# Shaping a minibinder for a cysteine methyltransferase

The target is a cysteine methyltransferase from Actinomycetes, or possibly one domain of it. Its binding site spans an acidic N-terminal stretch, a central segment with two tryptophans, and a later helix.

Target sequence: MPDLDDFAARVLDVVDQVPPGQVVTYGDIAEYLGDGGPRRVGAVMSRHGNAVPWWRVLRADGSPPPGLEREALEQYRAEGTPLRASGQRVDLARARWAG

Starting binder, 78 residues: SEEEELRRLRKRFYYLMAEISKRYGHNVEISKLMQKNWDRIRNDIEFLKRLVELLEKAEKDKDLTLEEFLKEIKKFMS

Co-folded model of the target and the binder:
């Protein structure tokens, strides 16, 4: 039976644990796992995102996932995720999940 | 062991979700339903077995619309 590889499963298990109102970066996940890199984590998210709260994983500059900005920002506002003054990026200093 | 079976079922769950998602693209509603039930998906082997069975049927039904899929999942999870 085809199944998910171990790296992808580990990434998704981390994402599932991020609580509402908090976020991580692609690099944070790679660092937490001690494996892969932000690009490899991004590939997992692109392929498997609907199983997890994908909007809680974003770029280091606080930008939402490309092409999904409106949808992610709706969730950040609904979850009380701290945003920068423009309302277009997450304020990572305040929103970053400590693990 | 039960822990190994839960892990195997979670990997199957992730795989099926990816295959089904090819039809619908990224969708916040799907992700929110899964997040709402995350404790059960991680910890309740019988819930996860039944969810995986539902997802296997949905994956095989290539004519299933997003609206129909959401209705089935919501009914199951209620």
């Amino acid at each position: 039976m085809p199944d998910l590889d171990d790296f992808a499963a580990r990434v998704l298990d981390v994402v599932d644990q991020v609580p509402p109102g908090q976020v991580v970066t692609y690099g944070d996940i790679a660092e937490y796992l001690g494996d892969g890199g932000p690009r490899r984590v991004g590939a997992v998210m692109s392929r498997h995102g609907n199983a997890v709260p994908w909007w809680r994983v974003l770029r280091a500059d606080g930008s939402p996932p490309p092409g999904l900005e409106r949808e992610a920002l709706e969730q950040y506002r609904a979850e009380g995720t701290p945003l920068r003054a423009s309302g277009q990026r997450v304020d990572l200093a305040r929103a970053r999940w400590a693990g | 062991s039960e822990e190994e079976e839960l892990r195997r079922l979670r990997k199957r769950f992730y795989y099926l979700m990816a295959e089904i998602s090819k039809r619908y693209g990224h969708n916040v509603e799907i992700s929110k339903l899964m997040q709402k039930n995350w404790d059960r998906i991680r910890n309740d082997i019988e819930f996860l077995k039944r969810l995986v069975e539902l997802l296997e049927k949905a994956e095989k039904d290539k004519d299933l619309t997003l609206e129909e899929f959401l209705k089935e999942i919501k009914k199951f999870m209620s």

Every structure and binding outcome here comes from computation, and none is measured. Substitutions are always in the binder, and the target's residues are identified as such. Each candidate is made from, and compared with, the best design so far.

## The two helices facing the target

Q: Would K11A, Y15G and S31R help or hurt the interaction?

A: Hurt, by prediction. Originally, Lys11 forms a salt bridge with target Asp6, Tyr15 rests on target Pro2 and Asp3, and Ser31 hydrogen-bonds to the target's backbone and Trp54. The candidate has no reliable pose. Trimming two side chains may remove support, while arginine may crowd the serine's niche.

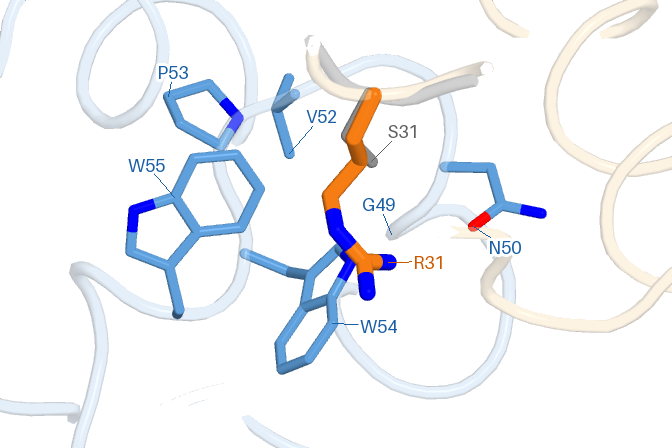
S31R overlaid on the earlier pose near target Asn50 and Trp54, with the old side chain gray, the new orange and the target's residues blue. Dashes in these pictures mark polar contacts in a single prediction; some don't hold up in repeat predictions, and the text doesn't count them.

Q: Does combining V28N, M34Y and R42Y raise, lower or preserve binding?

A: It lowers predicted binding. On helix 2, Val28 lies against target Trp54, Glu71 and Gln75, while Met34 and Arg42 only graze the target. Polar asparagine may suit the tryptophan ring less well, but the new contacts cannot be placed.

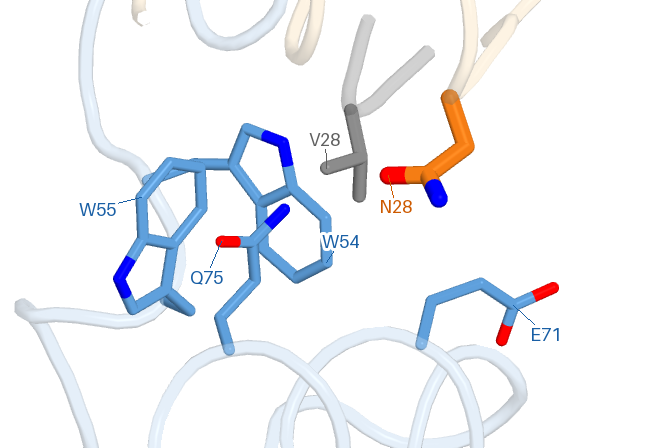
V28N beside target Trp54, Trp55, Glu71 and Gln75.

Q: Would the W38Y and L70I candidate bind more weakly or more strongly?

A: Probably neither, as the predictions are roughly equal. Tyr38 still leans on target Asp16, giving up tryptophan's hydrogen bond to it and the contact with target Gln17, so those seem dispensable. Position 70, on helix 4, makes no lasting contact either way. Neither change is kept.

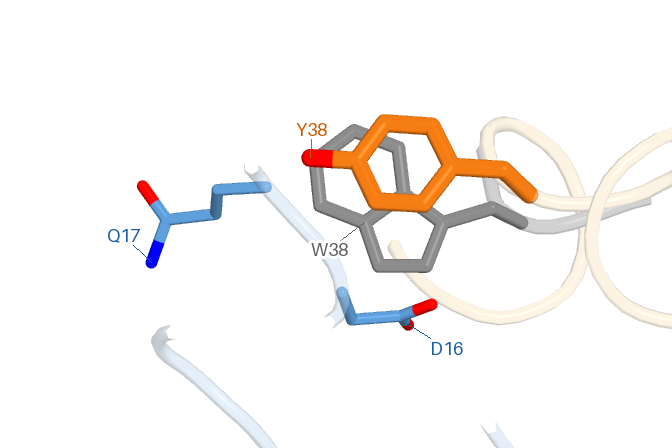
W38Y beside target Asp16 and Gln17.

Q: Are R10L, M17R and Q35M tolerated without loss of affinity?

A: No, predicted affinity falls sharply. Arg10 pairs with target Asp13, Met17 covers target Asn50 and Ala51, and Gln35 touches target Pro53. No dependable pose emerges afterward. Losing a salt bridge and pushing a charge into methionine's place are both plausible causes.

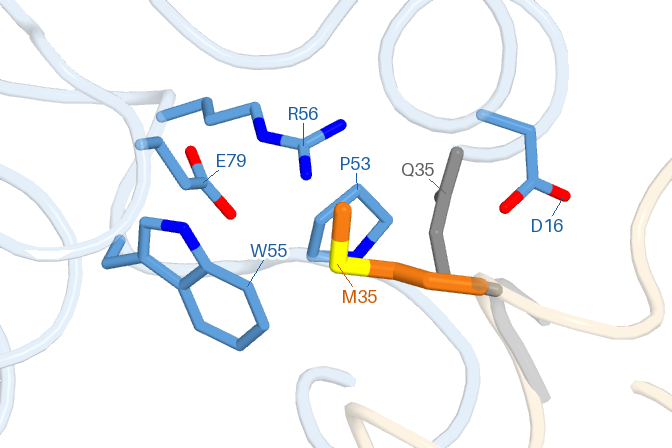
Q35M overlaid on the earlier pose near target Pro53 and Arg56.

Q: Would Y14F with S31H help or hurt?

A: The pair is predicted to hurt. Tyr14 nestles against target Leu4, Leu12 and Ala51 and hydrogen-bonds to target Asp13. Phenylalanine lacks tyrosine's hydroxyl, and histidine is much bulkier than Ser31. With the candidate's placement uncertain, either could be responsible.

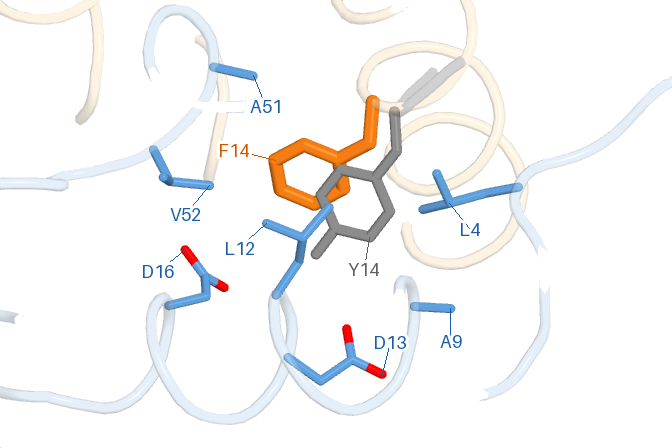
Y14F among target Leu4, Leu12, Asp13 and Ala51.

## Helix 1 and the loop near target Asn50

Q: Do S21T and R42N raise, lower or preserve binding?

A: They preserve it in the model. Thr21 keeps serine's hydrogen bond to target Asn50, adds one to its backbone and reaches target Arg47. Asn42 loses arginine's faint contacts. Losses elsewhere, including the Arg7 salt bridge to target Asp6, may offset the gains. The starting design stays.

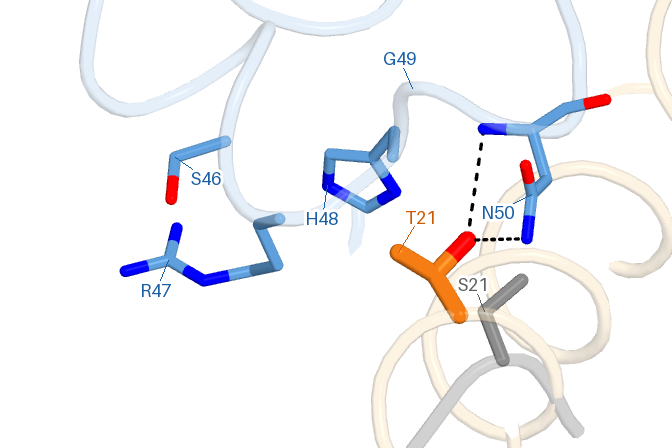
S21T beside target Arg47 and Asn50.

Q: Would F13Y with N27D make binding weaker or stronger?

A: Neither, most likely, since computed binding is similar. Tyr13 touches target Ala51 more lightly than phenylalanine does. Asp27 retains the hydrogen bond to target Asn50, which uses the binder's backbone and so may depend little on the side chain. The pair is not adopted.

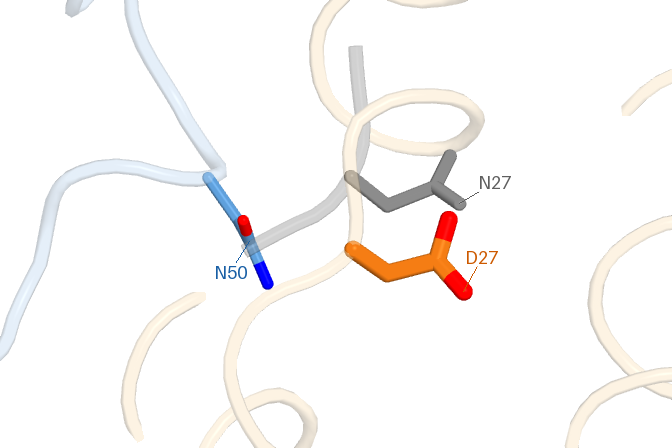
N27D beside target Asn50.

Q: Are A18G and N27S tolerated without loss of affinity?

A: Yes, and predicted affinity even improves. Ala18 sits against target His48, whereas Gly18 only brushes target Arg47 and His48. Ser27 keeps the backbone bond to target Asn50. Binder Tyr14 gains packing on target Asp13 and a backbone hydrogen bond to target His48, so removing a methyl group perhaps lets helix 1 settle differently. Neither substitution is isolated, and both carry forward.

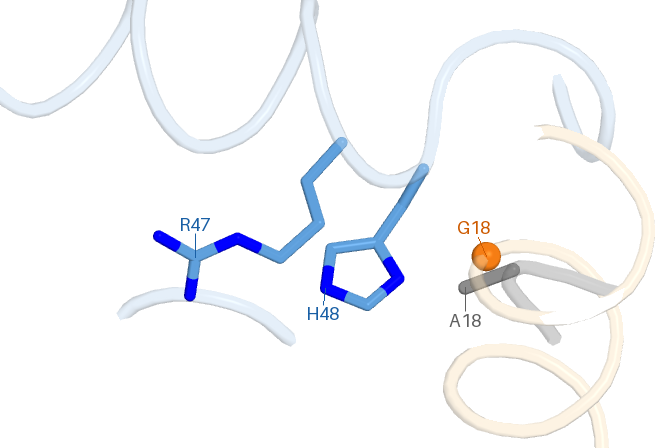
A18G beside target Arg47 and His48.

## The target's N-terminus and tryptophan patch

Q: Would R8Y, Y15E and S31N help or hurt?

A: They are predicted to hurt badly. Arg8 has no stable contact to lose, but Tyr15 lies on target Asp3, which could repel glutamate. Asparagine may be too large to reproduce the Ser31 hydrogen bonds. There is no trustworthy pose to check either idea.

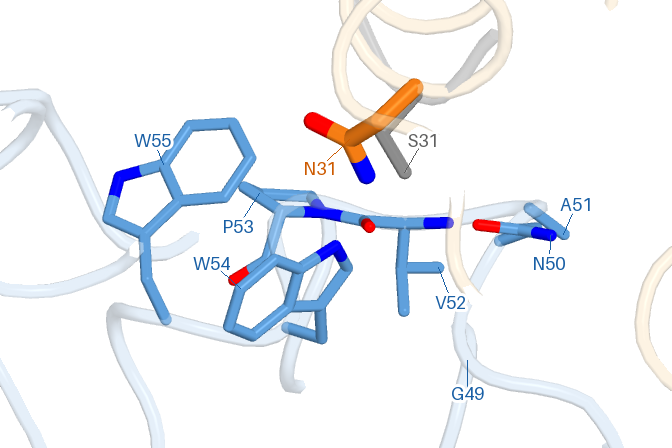
S31N overlaid on the earlier pose near target Asn50, Trp54 and Trp55.

Q: Do S31Q and K32Q raise, lower or preserve binding?

A: They lower modelled binding. Beforehand, Ser31 fits against target Asn50, Trp54 and Trp55, and Lys32 touches target Gln75. The new arrangement is unresolved. Another larger residue at position 31 accompanies a loss, suggesting limited room, although that position never changes alone.

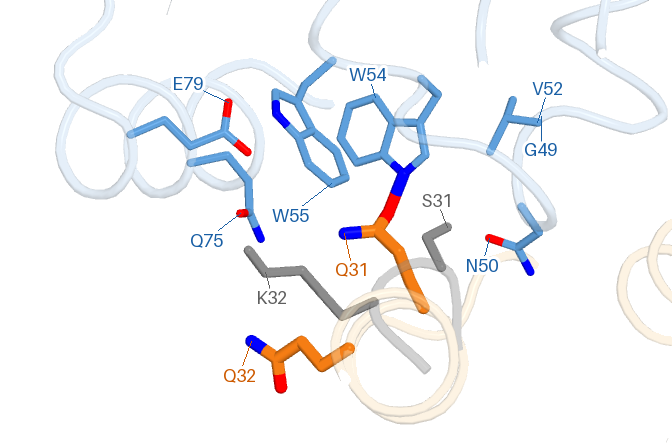
S31Q and K32Q near target Trp54, Trp55 and Gln75.

Q: Would the K11W, G18Y and H26N candidate bind more weakly or more strongly?

A: Far more weakly, the prediction says. Tryptophan cannot replace the Lys11 salt bridge to target Asp6, tyrosine adds bulk where Gly18 skims the target, and asparagine may lose the His26 contacts with target Gly49 and Leu68. Without a settled pose, these remain guesses.

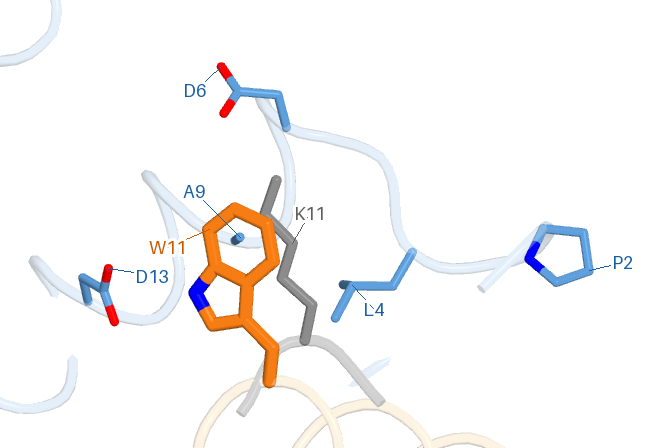
K11W near target Leu4, Asp6 and Ala9.

Q: Are V28S, K32Q and R42G tolerated without loss of affinity?

A: No, a large loss is expected. The candidate finds no convincing position on the target. Serine, like asparagine earlier, removes the nonpolar surface that Val28 offers target Trp54. Gln32 may disturb lysine's contact with target Gln75, and glycine may loosen helix 2, even though Arg42 hardly reaches the target here.

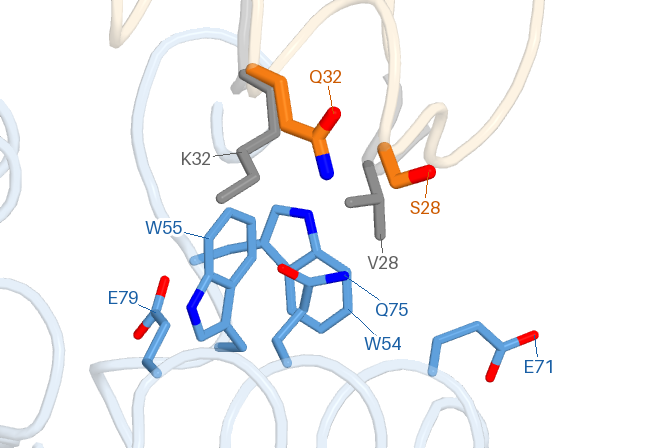
V28S and K32Q overlaid on the earlier pose near target Trp54 and Gln75.

## The charged patches and their neighbours

Q: Would Y24P, Q35E and W38K help or hurt?

A: They help greatly, by prediction. Gln35 only grazes target Pro53 and Arg56, while Glu35 packs against the first and forms a salt bridge with the second. Lys38 gives up tryptophan's contacts with target Asp16. Position 24 has no stable contact before or after, though proline may stiffen the loop.

The new bridge plausibly contributes, despite like charges nearby: Glu35 approaches target Asp16, and Lys38 approaches target Arg56. The effects cannot be separated, and all three substitutions carry forward.

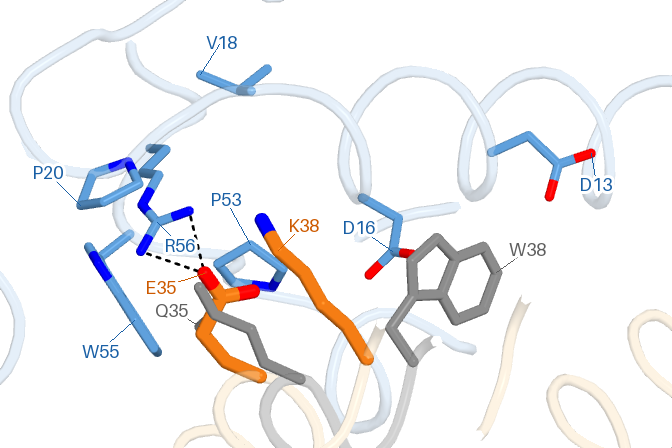
Q35E and W38K near target Asp16, Pro53 and Arg56.

Q: Do K11Y and Y14G raise, lower or preserve binding?

A: They lower predicted binding steeply. Tyr11 lacks the charge that pairs Lys11 with target Asp6. Gly14 removes the ring lying on target Leu4, Leu12, Ala51 and Val52, along with its hydrogen bond to target Asp13. Those losses may explain why no clear pose remains.

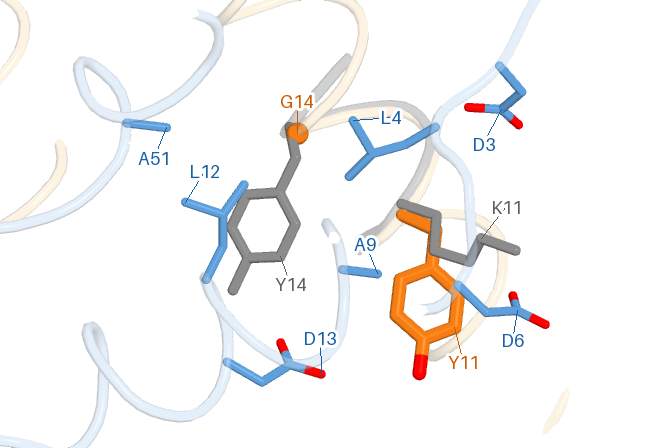
K11Y and Y14G overlaid on the earlier pose near target Asp6, Leu12 and Asp13.

Q: Would R12Y with Y14V make binding weaker or stronger?

A: Much weaker, in the model. Arg12 touches target Met1 and hydrogen-bonds to the backbone of target Pro2, and the candidate's own contacts are uncertain. Valine is nonpolar but short and without a hydroxyl, so hydrophobicity alone may not replace Tyr14.

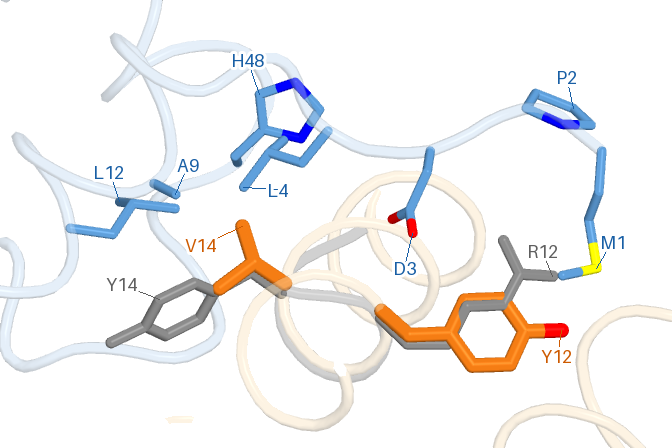
Y14V and R12Y overlaid on the earlier pose near target Pro2, Leu4 and Leu12.

Q: Are E35D and L48A tolerated without loss of affinity?

A: Yes, and computed affinity rises. The shorter Asp35 keeps the packing on target Pro53 and the bridge to target Arg56, although target Glu79 now joins Asp16 as a nearby like charge. Position 48, on helix 3, has no lasting contact in either form.

Elsewhere, Arg7 regains its bridge to target Asp6, Val28 meets target Gln75, and Lys38 bonds to the backbone of target Asp16. This suggests a better overall fit, and both substitutions are kept.

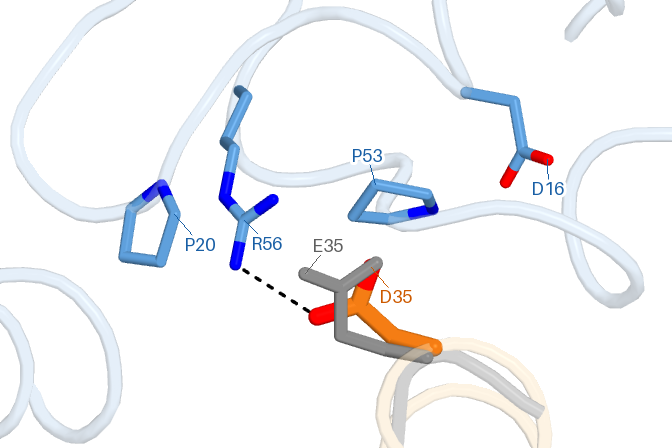
E35D near target Asp16, Pro53 and Arg56.

Q: Would M17L with D35E help or hurt?

A: Hurt, according to the prediction. Branched Leu17 keeps methionine's contact with target Ala51 but not with target Asn50. Glu35 still pairs with target Arg56, yet Val28 loses its packing on target Gln75, as does Lys38 on target Asp16. This fits a preference for the shorter acid, though leucine may share the blame.

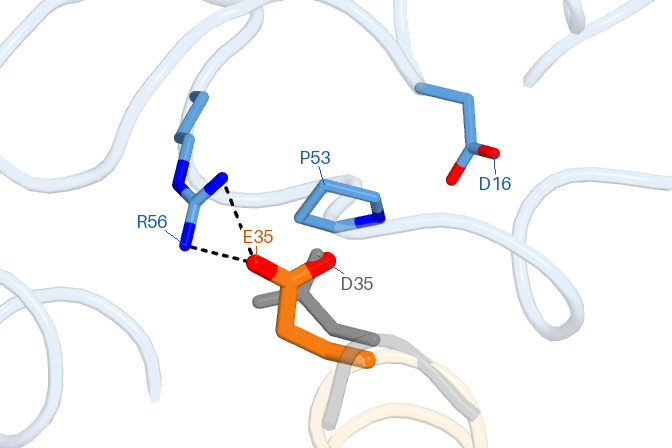
D35E near target Asp16, Pro53 and Arg56.

Q: Do R7K, K22V and R42Y raise, lower or preserve binding?

A: They lower expected binding substantially. In the best design so far, Arg42 forms salt bridges with target Asp13 and Asp16, which Tyr42 replaces with hydrogen bonds and packing. Lys7 loses arginine's bridge to target Asp6, and Val22 gains only a light touch on target Arg47. Reduced charge pairing is a likely cause.

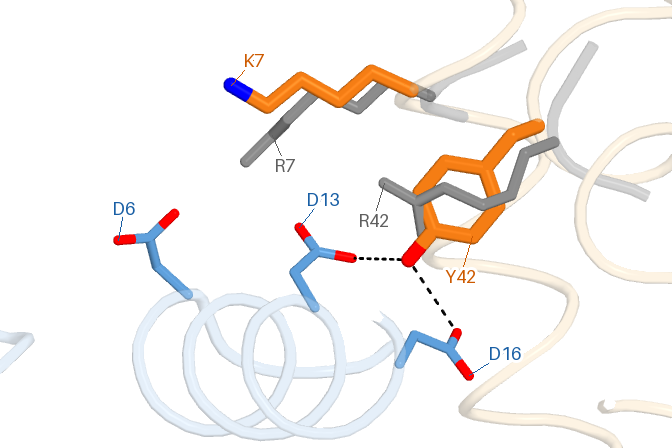
R42Y and R7K near target Asp6, Asp13 and Asp16.

Q: Would the F13V and D35G candidate bind more weakly or more strongly?

A: Far more weakly, as modelled. Val13 loses phenylalanine's contact with target Ala51, and Gly35 loses both target Pro53 and Arg56. The hydrogen bonds from Ser21 to target Asn50 and from Ser31 to target Trp54 also disappear, suggesting that the disturbance spreads across the interface.

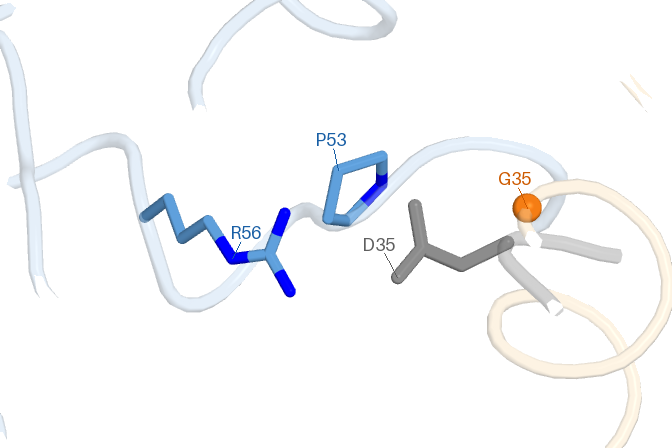
D35G beside target Pro53 and Arg56.

## The whole interface

The best design overall carries A18G, Y24P, N27S, Q35D, W38K and L48A, and is predicted to bind far better than the start.

Final sequence: SEEEELRRLRKRFYYLMGEISKRPGHSVEISKLMDKNKDRIRNDIEFAKRLVELLEKAEKDKDLTLEEFLKEIKKFMS

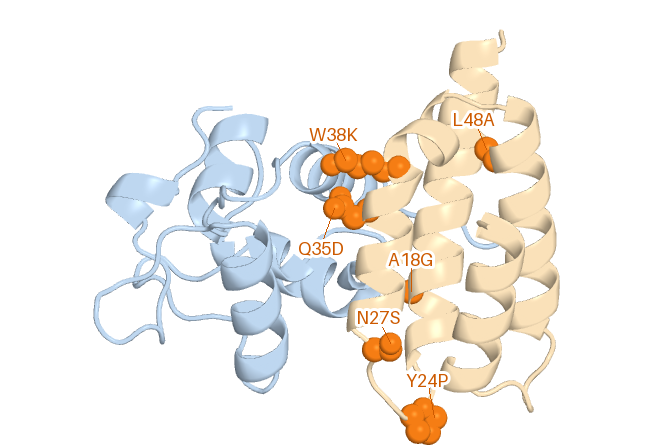
The final complex, with the target pale blue, the binder pale orange and side chains that differ from the start as orange spheres.

Because the substitutions come in groups, the preferences at single positions are inferences. On helix 1, the predictions favor Tyr14, whose ring covers target Leu4, Leu12 and Ala51 while its hydroxyl can reach target Asp13. They also favor Met17, an aromatic residue at 13, a tiny one at 18, and serine or threonine at 21. On helix 2, they favor nonpolar Val28 and small, hydrogen-bonding Ser31 against the target's tryptophans.

Around this core, the predictions favor complementary charges: an acid at 35, preferably aspartate, for target Arg56, and arginines at 7, 10 and 42 for target Asp6, Asp13 and Asp16. Positions 27 and 38 appear more forgiving. The predictions argue against enlarging Ser31, making Val28 polar, trimming Tyr14, replacing Lys11 or Tyr15, and removing the acid at 35.